Antibody Fv design against a PadR transcription regulator

The target is a transcription regulator PadR N-terminal domain-containing protein from Bacillota: MAKEKPEMRELTDTAYYILLSLVEAKHGYLVMKTIESMTDGAFVIGPASMYTTIQKLLKSGLIELIDEGDKKKKTYQATDKGIKLLKQEVERRRQMVHQAEVIFTEKGVDQL

The starting Fv, with each chain numbered sequentially: VH: QVQLQQSGPGLVKPSQTLSLTCGISGDSVPGDFESWNWLRQSPSRGLEWLGRTFIYKRISNDYAVSMKSRITINPDTSRNQFSLQLNSVTPEDTAVYYCARSIFDIDKFKLMPFDVWGRGTLVTVSS VL: QSVLTQPPSASGTPGQRVTISCSGSSSLIEDADINWYQQVPGKPPKLLIYYNEKRRSGVSDRFSGSKSGTSASLAISGLQSEDEADYYCEAIDIDTPEEVFGGGTKLTVL

Backbone model:
Amino acid sequence: MAKEKPEMRELTDTAYYILLSLVEAKHGYLVMKTIESMTDGAFVIGPASMYTTIQKLLKSGLIELIDEGDKKKKTYQATDKGIKLLKQEVERRRQMVHQAEVIFTEKGVDQL
Amino acid sequence: QVQLQQSGPGLVKPSQTLSLTCGISGDSVPGDFESWNWLRQSPSRGLEWLGRTFIYKRISNDYAVSMKSRITINPDTSRNQFSLQLNSVTPEDTAVYYCARSIFDIDKFKLMPFDVWGRGTLVTVSS
Amino acid sequence: QSVLTQPPSASGTPGQRVTISCSGSSSLIEDADINWYQQVPGKPPKLLIYYNEKRRSGVSDRFSGSKSGTSASLAISGLQSEDEADYYCEAIDIDTPEEVFGGGTKLTVL
């Protein structure tokens, strides 16, 4: 029997940033630094969230281990499935922004 | 090498606030990410994780869902300590309270929870 | 709610091998690493095994951990009277995610 349990149809912010940072293969510390840099420090991932999110992304086939030297540093990269889902999530977020902007304009929320 | 020293009163009246402090001494190994946890143990509930605090640029706290409405964990980096506040206590909050360290190995993406523990503080909630 | 289940007790005689099981949902056992703690009465828990099978520095090689499917095990070989204690498994639940402890197993050395 097939085991089709897509656990990540919509990405949490943590999963989104981790997956986005792994479009290029990275070690774990570089993942943290990349997210810090791209968000200007606004988004910080706690250790437990990092661990659980990496496990979810691995189980769902959205990232894969591509290199593990002598048990020192693991290198992960987004899979083709991961990049496809990331693109879908970007479009979902773009639509959310657009929907809000329509209402803000209609109701004058962006006035002083 | 890291050691944790707990302090705080052992008797608290119902409806009051339980307050405990955990001091941190010794040196960590560079490259590891540490979180500072509170747990408790009672005969009726066994071992329970209450929450943790983590600092990297800013404070990031996680709390057990069952405790979220009553709990606060505050780090104090200037005194190298962190505290537990538990509001509106009842006799069901009677337990031995522990502080503990957990470590995240960022290079391996592995969590080693609770490798160092405080000695424990029995807190009795009673009239 | 997420639960890790252990037998409430286990026993053996000196020199024997004893195993303590820990079972739970896939989000606890299959997907997360299992850790094991020893607790002697009056003292805090002590980490023995982490990442399913890794021994803490200073822990005897008589202790070993393993995991298969939705079940994990702690094995103690060459049982000694000092091994009489409570033993707990623990994991973070990948889905919630909260830290979860088993109910504990009281080991008696006869």
């Amino acid at each position: 029997m097939a085991k089709e349990k897509p656990e990540m149809r919509e990405l949490t912010d943590t999963a989104y940033y981790i997956l986005l940072s792994l479009v290029e293969a990275k070690h774990g510390y570089l993942v943290m630094k990349t997210i810090e840099s791209m968000t200007d420090g606004a988004f910080v991932i706690g250790p437990a969230s990092m661990y659980t999110t990496i496990q979810k992304l691995l189980k769902s086939g959205l990232i894969e281990l591509i290199d593990e030297g002598d048990k020192k540093k693991k290198t992960y990269q987004a899979t083709d499935k991961g990049i496809k889902l990331l693109k879908q999530e970007v479009e979902r977020r773009r639509q959310m922004v657009h929907q809000a902007e329509v209402i803000f304009t209609e109701k004058g929320v962006d006035q002083l | 090498q890291v050691q944790l020293q707990q302090s705080g009163p052992g008797l608290v009246k119902p409806s009051q606030t339980l307050s405990l402090t955990c001091g941190i001494s010794g040196d960590s190994v560079p490259g590891d990410f540490e979180s500072w946890n509170w747990l408790r143990q009672s005969p009726s509930r066994g071992l329970e994780w209450l929450g943790r605090t983590f600092i990297y640029k800013r404070i990031s706290n996680d709390y057990a869902v069952s405790m979220k409405s009553r709990i606060t964990i505050n780090p104090d980096t200037s005194r190298n300590q962190f505290s537990l506040q538990l509001n509106s206590v009842t006799p069901e909050d009677t337990a031995v309270y522990y502080c503990a360290r957990s470590i995240f190995d960022i290079d391996k993406f592995k969590l080693m929870p609770f490798d160092v523990w405080g000695r424990g503080t029995l807190v009795t909630v009673s009239s | 709610q997420s639960v890790l289940t252990q037998p409430p007790s286990a026993s053996g005689t000196p020199g024997q091998r004893v195993t303590i099981s820990c079972s739970g949902s896939s989000s606890l056992i299959e997907d997360a690493d299992i850790n094991w703690y020893q607790q002697v009465p009056g003292k805090p828990p002590k980490l023995l095994i982490y990442y399913n099978e890794k021994r803490r520095s200073g822990v005897s090689d008589r202790f070993s951990g393993s995991k298969s499917g939705t079940s994990a095990s702690l094995a103690i070989s060459g049982l000694q009277s000092e091994d009489e204690a409570d033993y707990y498994c623990e994991a973070i639940d990948i889905d919630t995610p909260e830290e979860v402890f088993g109910g504990g197993t009281k080991l008696t050395v006869l």

Every structure here is predicted, and each binding verdict is computed from those models rather than measured.

1. Heavy-chain Y56R, in CDR-H2, moves predicted binding upward. The old tyrosine lies against target Met32 and Val44 and hydrogen bonds to Glu36, while the arginine holds no lasting contact. Heavy-chain Lys57 also loses its salt bridge to target Glu36. In exchange, heavy-chain Ile59 and Ile106 reach target Pro47, and heavy-chain Phe104 reaches target Ala48, so the benefit may come from this resettling. Y56R is carried forward, making this design the incumbent, or best so far.

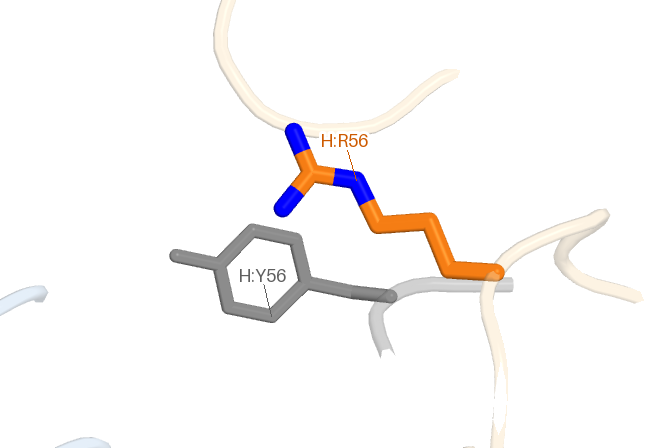
Heavy-chain Y56R, with the old binder overlaid on the new pose, the old side chain gray and the new one orange; target residues, otherwise blue, are too distant to appear. Dashes in these pictures mark polar contacts in a single prediction; a bond that most other predictions lack is treated as absent in the text.

2. Versus the incumbent, heavy-chain K57R is predicted to bind about equally well. With Arg56 next door, neither lysine nor arginine at this CDR-H2 position consistently reaches the target, which probably explains why trading one positive charge for another matters little. Lys57 stays.

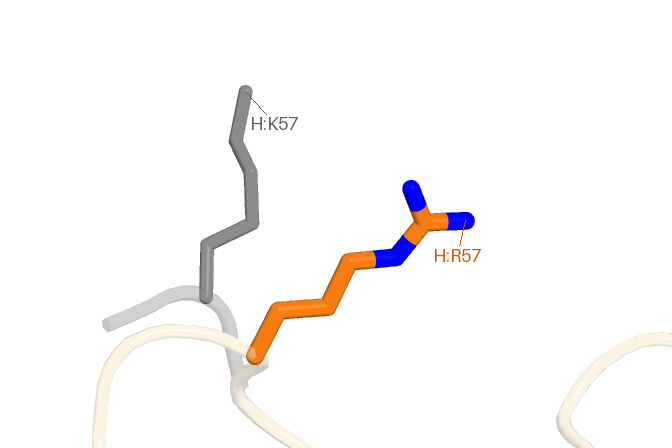
Heavy-chain K57R, with no target residue near enough to draw.

3. The modeled complex suggests that heavy-chain L111Q, in CDR-H3, loosens binding relative to the incumbent. Both side chains sit against target Tyr51, but a polar amide is plausibly a poorer partner for that ring than leucine's hydrocarbon. Heavy-chain Lys108 also loses touch with target Lys72. Leu111 stays.

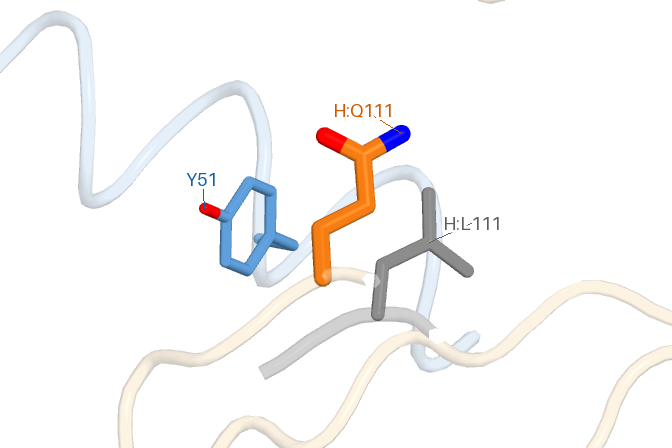
Heavy-chain L111Q beside target Tyr51.

4. If light-chain D31W is made in CDR-L1, binding is expected to be better than the incumbent's. The swap gives up a salt bridge to target Lys59 but keeps contact with that lysine, along with a backbone hydrogen bond to target Gln55. The large indole additionally reaches target Lys5 and Pro6, and light-chain Asp95 gains a salt bridge to target Lys56. Proline rings and lysine stems offer nonpolar surface, and covering it may outweigh the lost charge pair. D31W joins Y56R in the incumbent.

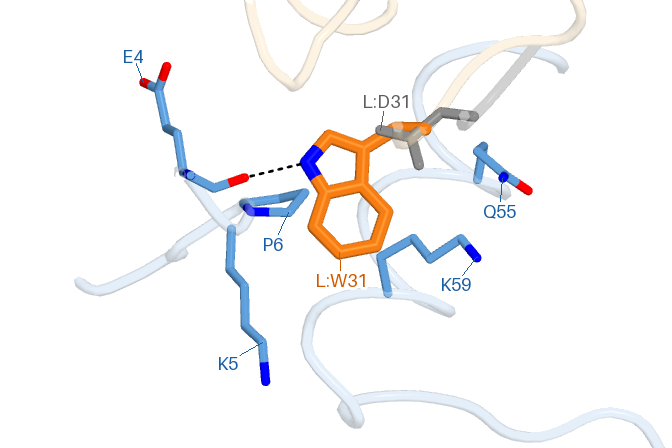
Light-chain D31W with target Glu4, Lys5, Pro6, Gln55 and Lys59.

5. The heavy-chain F33W variant is predicted to associate with the target far less readily than the incumbent. This CDR-H1 phenylalanine nestles among target Tyr29, Met32 and Pro47. Tryptophan loses Tyr29, the pose shifts, and heavy-chain Arg52 and Phe104 come off target Ala48. I infer that the bigger ring cannot fit without displacing its neighbors. Phe33 stays.

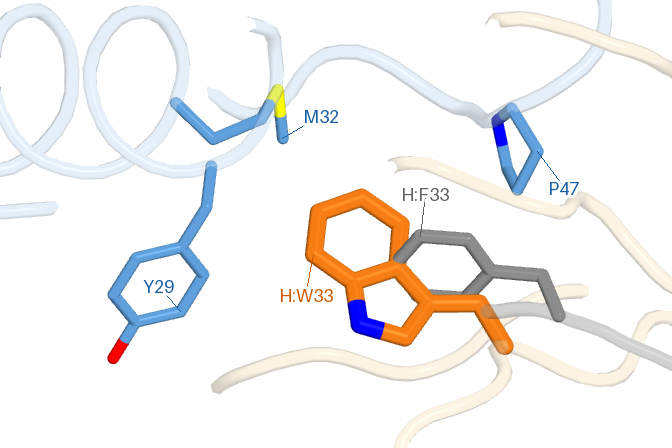
Heavy-chain F33W with target Tyr29, Met32 and Pro47.

6. I'd call heavy-chain F109D a loser by a wide margin against the incumbent in predicted binding. In CDR-H3, the phenylalanine covers target Tyr51, Ile54 and Gln55 on a helix. Aspartate instead hydrogen bonds to the backbone of target Gly28, and the Fv sits differently. Even with a new salt bridge from heavy-chain Arg56 to target Glu36, polar contacts apparently cannot replace the ring's packing. The swap is dropped.

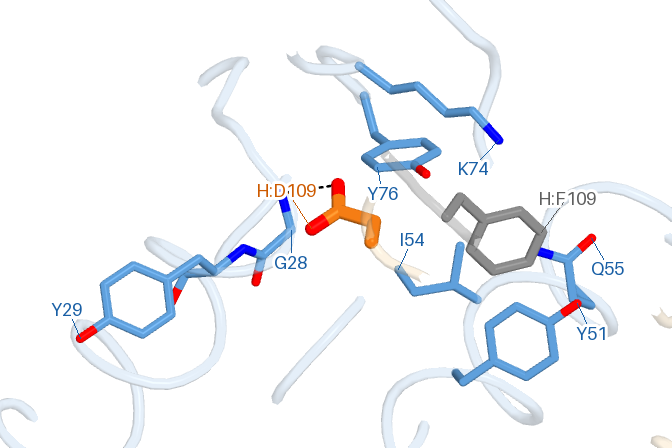
Heavy-chain F109D with target residues including Gly28, Tyr51, Ile54 and Gln55.

7. Heavy-chain F54L, in CDR-H2, sends predicted binding sharply downward from the incumbent. Leucine still meets target Pro47, as phenylalanine does, while heavy-chain Arg52 loses target Ala48 and heavy-chain Ile59 gains target Gly46. These small changes don't explain so large a drop. Aromatic rings often stack favorably on proline, which may be what leucine lacks. Phe54 stays.

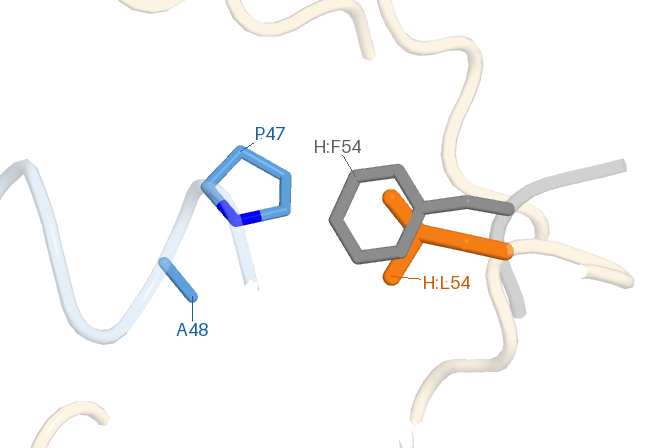
Heavy-chain F54L near target Pro47 and Ala48.

8. Versus the incumbent, heavy-chain L111T binds worse in the model. Threonine preserves the CDR-H3 contact with target Tyr51, but light-chain Ile92 loses that tyrosine and light-chain Ile94 loses target Gln55. Taken with round 3, this suggests that touching Tyr51 is not enough and that a nonpolar side chain suits it better. Leucine is retained.

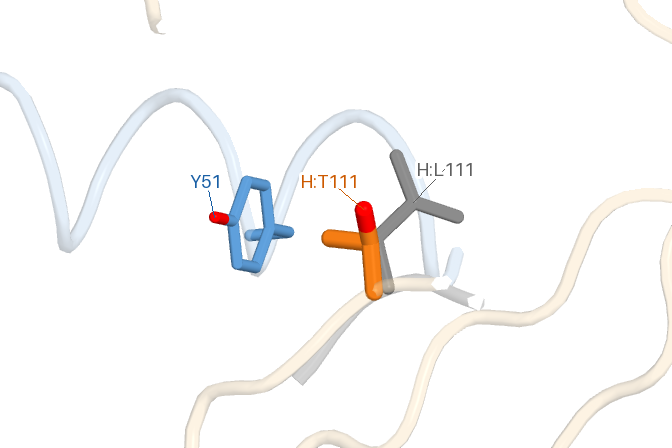
Heavy-chain L111T beside target Tyr51.

9. The modeled complex suggests that heavy-chain D107L greatly loosens binding compared with the incumbent. This CDR-H3 aspartate hydrogen bonds to target His27 and to the backbone of Gly28 and Tyr29, while its own backbone pairs with that of target Lys74. Leucine only grazes target Lys72, Lys73 and Lys74. A carboxylate suits the exposed backbone amides at the start of a helix, so losing it probably unmoors the loop. Asp107 stays.

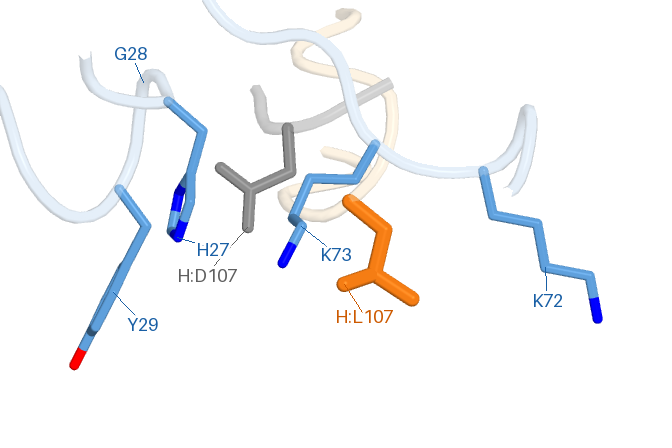
Heavy-chain D107L with target His27, Gly28, Tyr29, Lys72 and Lys73.

10. With light-chain D33Y in CDR-L1, binding is expected to be poorer than the incumbent's. The aspartate only brushes target Tyr51, and tyrosine makes similarly faint contact with target Tyr51 and Gln55. The added ring finds little to cover, though the contacts don't explain the decline. Asp33 stays.

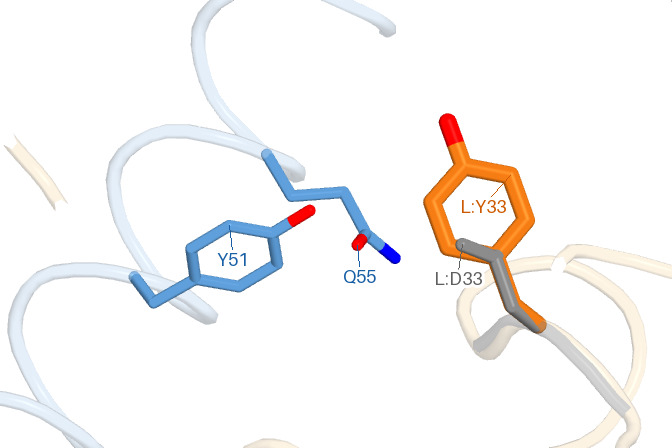
Light-chain D33Y near target Tyr51 and Gln55, with the old binder overlaid on the new pose.

11. The light-chain I94K variant is predicted to associate less readily than the incumbent. The CDR-L3 isoleucine lies along target Thr52, Gln55 and Lys56. Lysine makes a backbone hydrogen bond to Thr52 but rests only against Lys56, and light-chain Trp31 loses its hydrogen bond to target Gln55. Reduced packing is a likely cause, perhaps compounded by placing a positive charge beside a target lysine. Ile94 stays.

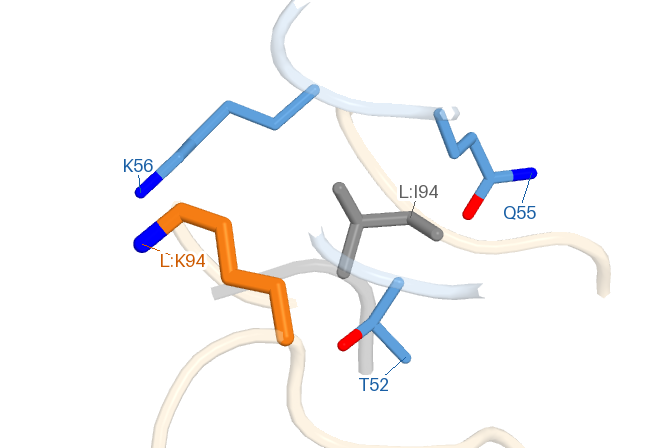
Light-chain I94K with target Thr52, Gln55 and Lys56.

12. I'd call light-chain P97I roughly neutral for predicted binding, next to the incumbent. This CDR-L3 position trades contact with target Ala48 for Thr52, and light-chain Asp95 loses its salt bridge to target Lys56. One modest contact seems to stand in for another, and the salt bridge may be dispensable. The incumbent keeps Pro97.

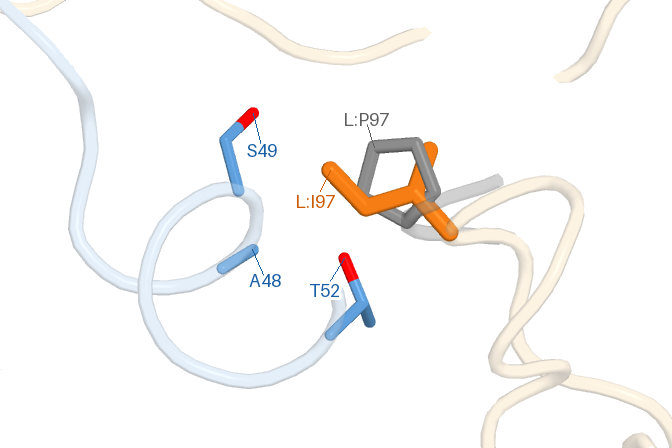
Light-chain P97I with target Ala48, Ser49 and Thr52.

13. Heavy-chain F109V moves predicted binding downward from the incumbent. Valine keeps target Ile54 and picks up Tyr76, but gives up Tyr51 and Gln55 as the pose changes. The penalty is milder than aspartate's in round 6, suggesting that nonpolar character helps at this CDR-H3 position and that the ring's reach matters too. Phe109 stays.

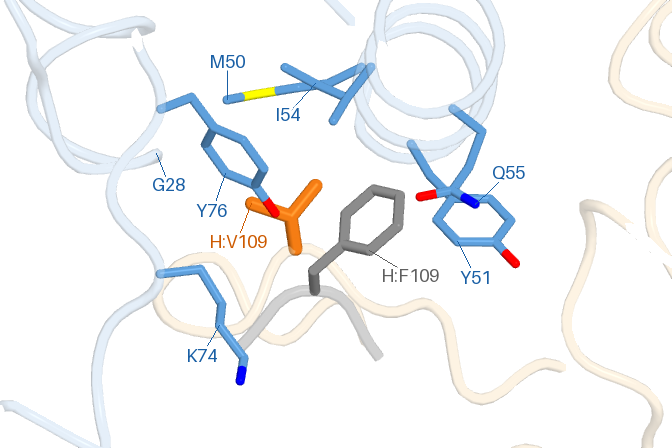
Heavy-chain F109V with target residues including Tyr51, Ile54, Gln55 and Tyr76.

14. Versus the incumbent, heavy-chain I106E is computed to bind far worse. This CDR-H3 isoleucine tucks among target Gly28, Met32, Pro47 and Met50. Glutamate leaves that largely nonpolar patch for target Tyr29, the Fv shifts, and heavy-chain Phe33 and Ile59 lose target Pro47. Burying a charge there is probably too costly. Ile106 stays.

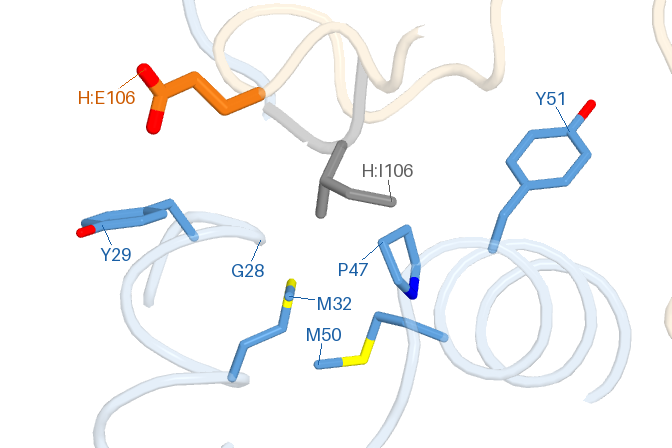
Heavy-chain I106E with target Gly28, Tyr29, Met32, Pro47, Met50 and Tyr51.

15. The modeled complex suggests that light-chain W31Q weakens binding relative to the incumbent. Glutamine retains the CDR-L1 backbone hydrogen bond to target Gln55 and the contact with Lys59, but no longer reaches target Lys5 or Pro6. That supports reading round 4 as a benefit of the indole's wider coverage. The swap is dropped.

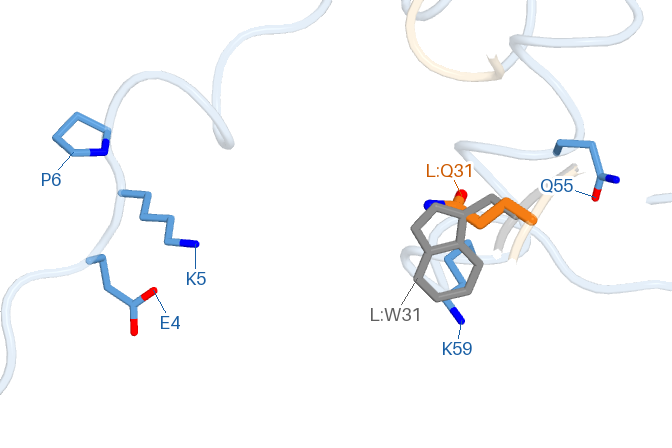
Light-chain W31Q with target Glu4, Lys5, Pro6, Gln55 and Lys59.

16. If light-chain W31K is made, binding is expected to be poorer than the incumbent's. Lysine loses target Lys5 and Pro6 and only skims Gln55 and Lys59. Like aspartate and glutamine, it lacks a broad flat face, and its charge may be unwelcome among the target's lysines. Trp31 stays.

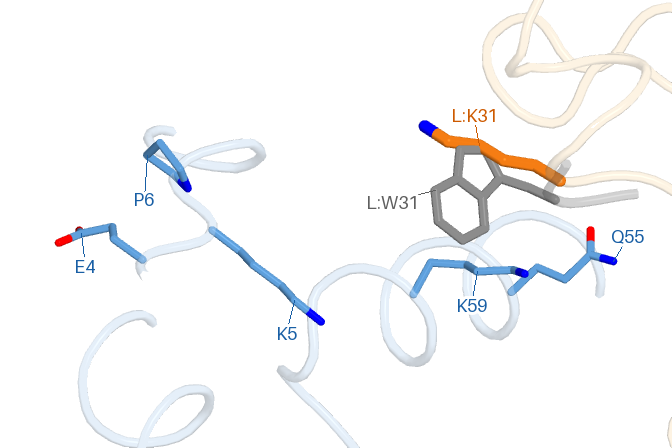
Light-chain W31K with target Glu4, Lys5, Pro6, Gln55 and Lys59.

The best design overall carries heavy-chain Y56R and light-chain D31W. Its interface is modeled with confidence, and it is predicted to bind far better than the starting Fv: VH: QVQLQQSGPGLVKPSQTLSLTCGISGDSVPGDFESWNWLRQSPSRGLEWLGRTFIRKRISNDYAVSMKSRITINPDTSRNQFSLQLNSVTPEDTAVYYCARSIFDIDKFKLMPFDVWGRGTLVTVSS VL: QSVLTQPPSASGTPGQRVTISCSGSSSLIEWADINWYQQVPGKPPKLLIYYNEKRRSGVSDRFSGSKSGTSASLAISGLQSEDEADYYCEAIDIDTPEEVFGGGTKLTVL

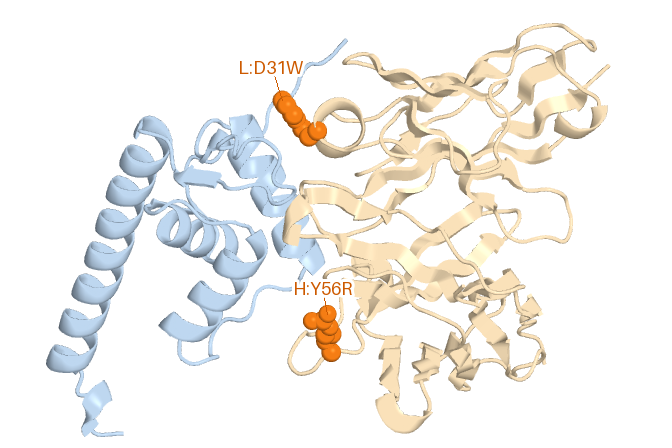
The whole final complex, with the target pale blue, the Fv pale orange, and heavy-chain Y56R and light-chain D31W as orange spheres.

The predictions favor an interface built around heavy-chain CDR-H3. That means nonpolar Ile106 by the target's methionines, the Asp107 carboxylate at target His27 through Tyr29, and aromatic Phe109 with nonpolar Leu111 against target Tyr51. Around target Pro47, they prefer phenylalanine at heavy-chain positions 33 and 54, where tryptophan and leucine, respectively, fare far worse. Arginine beats tyrosine at heavy-chain 56, apparently indirectly.

On the light chain, they favor a broad aromatic at 31, spanning target Lys5, Pro6 and Lys59, and nonpolar Ile94 along the target helix. Heavy-chain 57 and light-chain 97 tolerate the swaps tried. The models argue against putting polar or charged side chains at the nonpolar contacts, resizing the phenylalanines tested, replacing heavy-chain Asp107 with a hydrocarbon, or adding tyrosine at light-chain 33.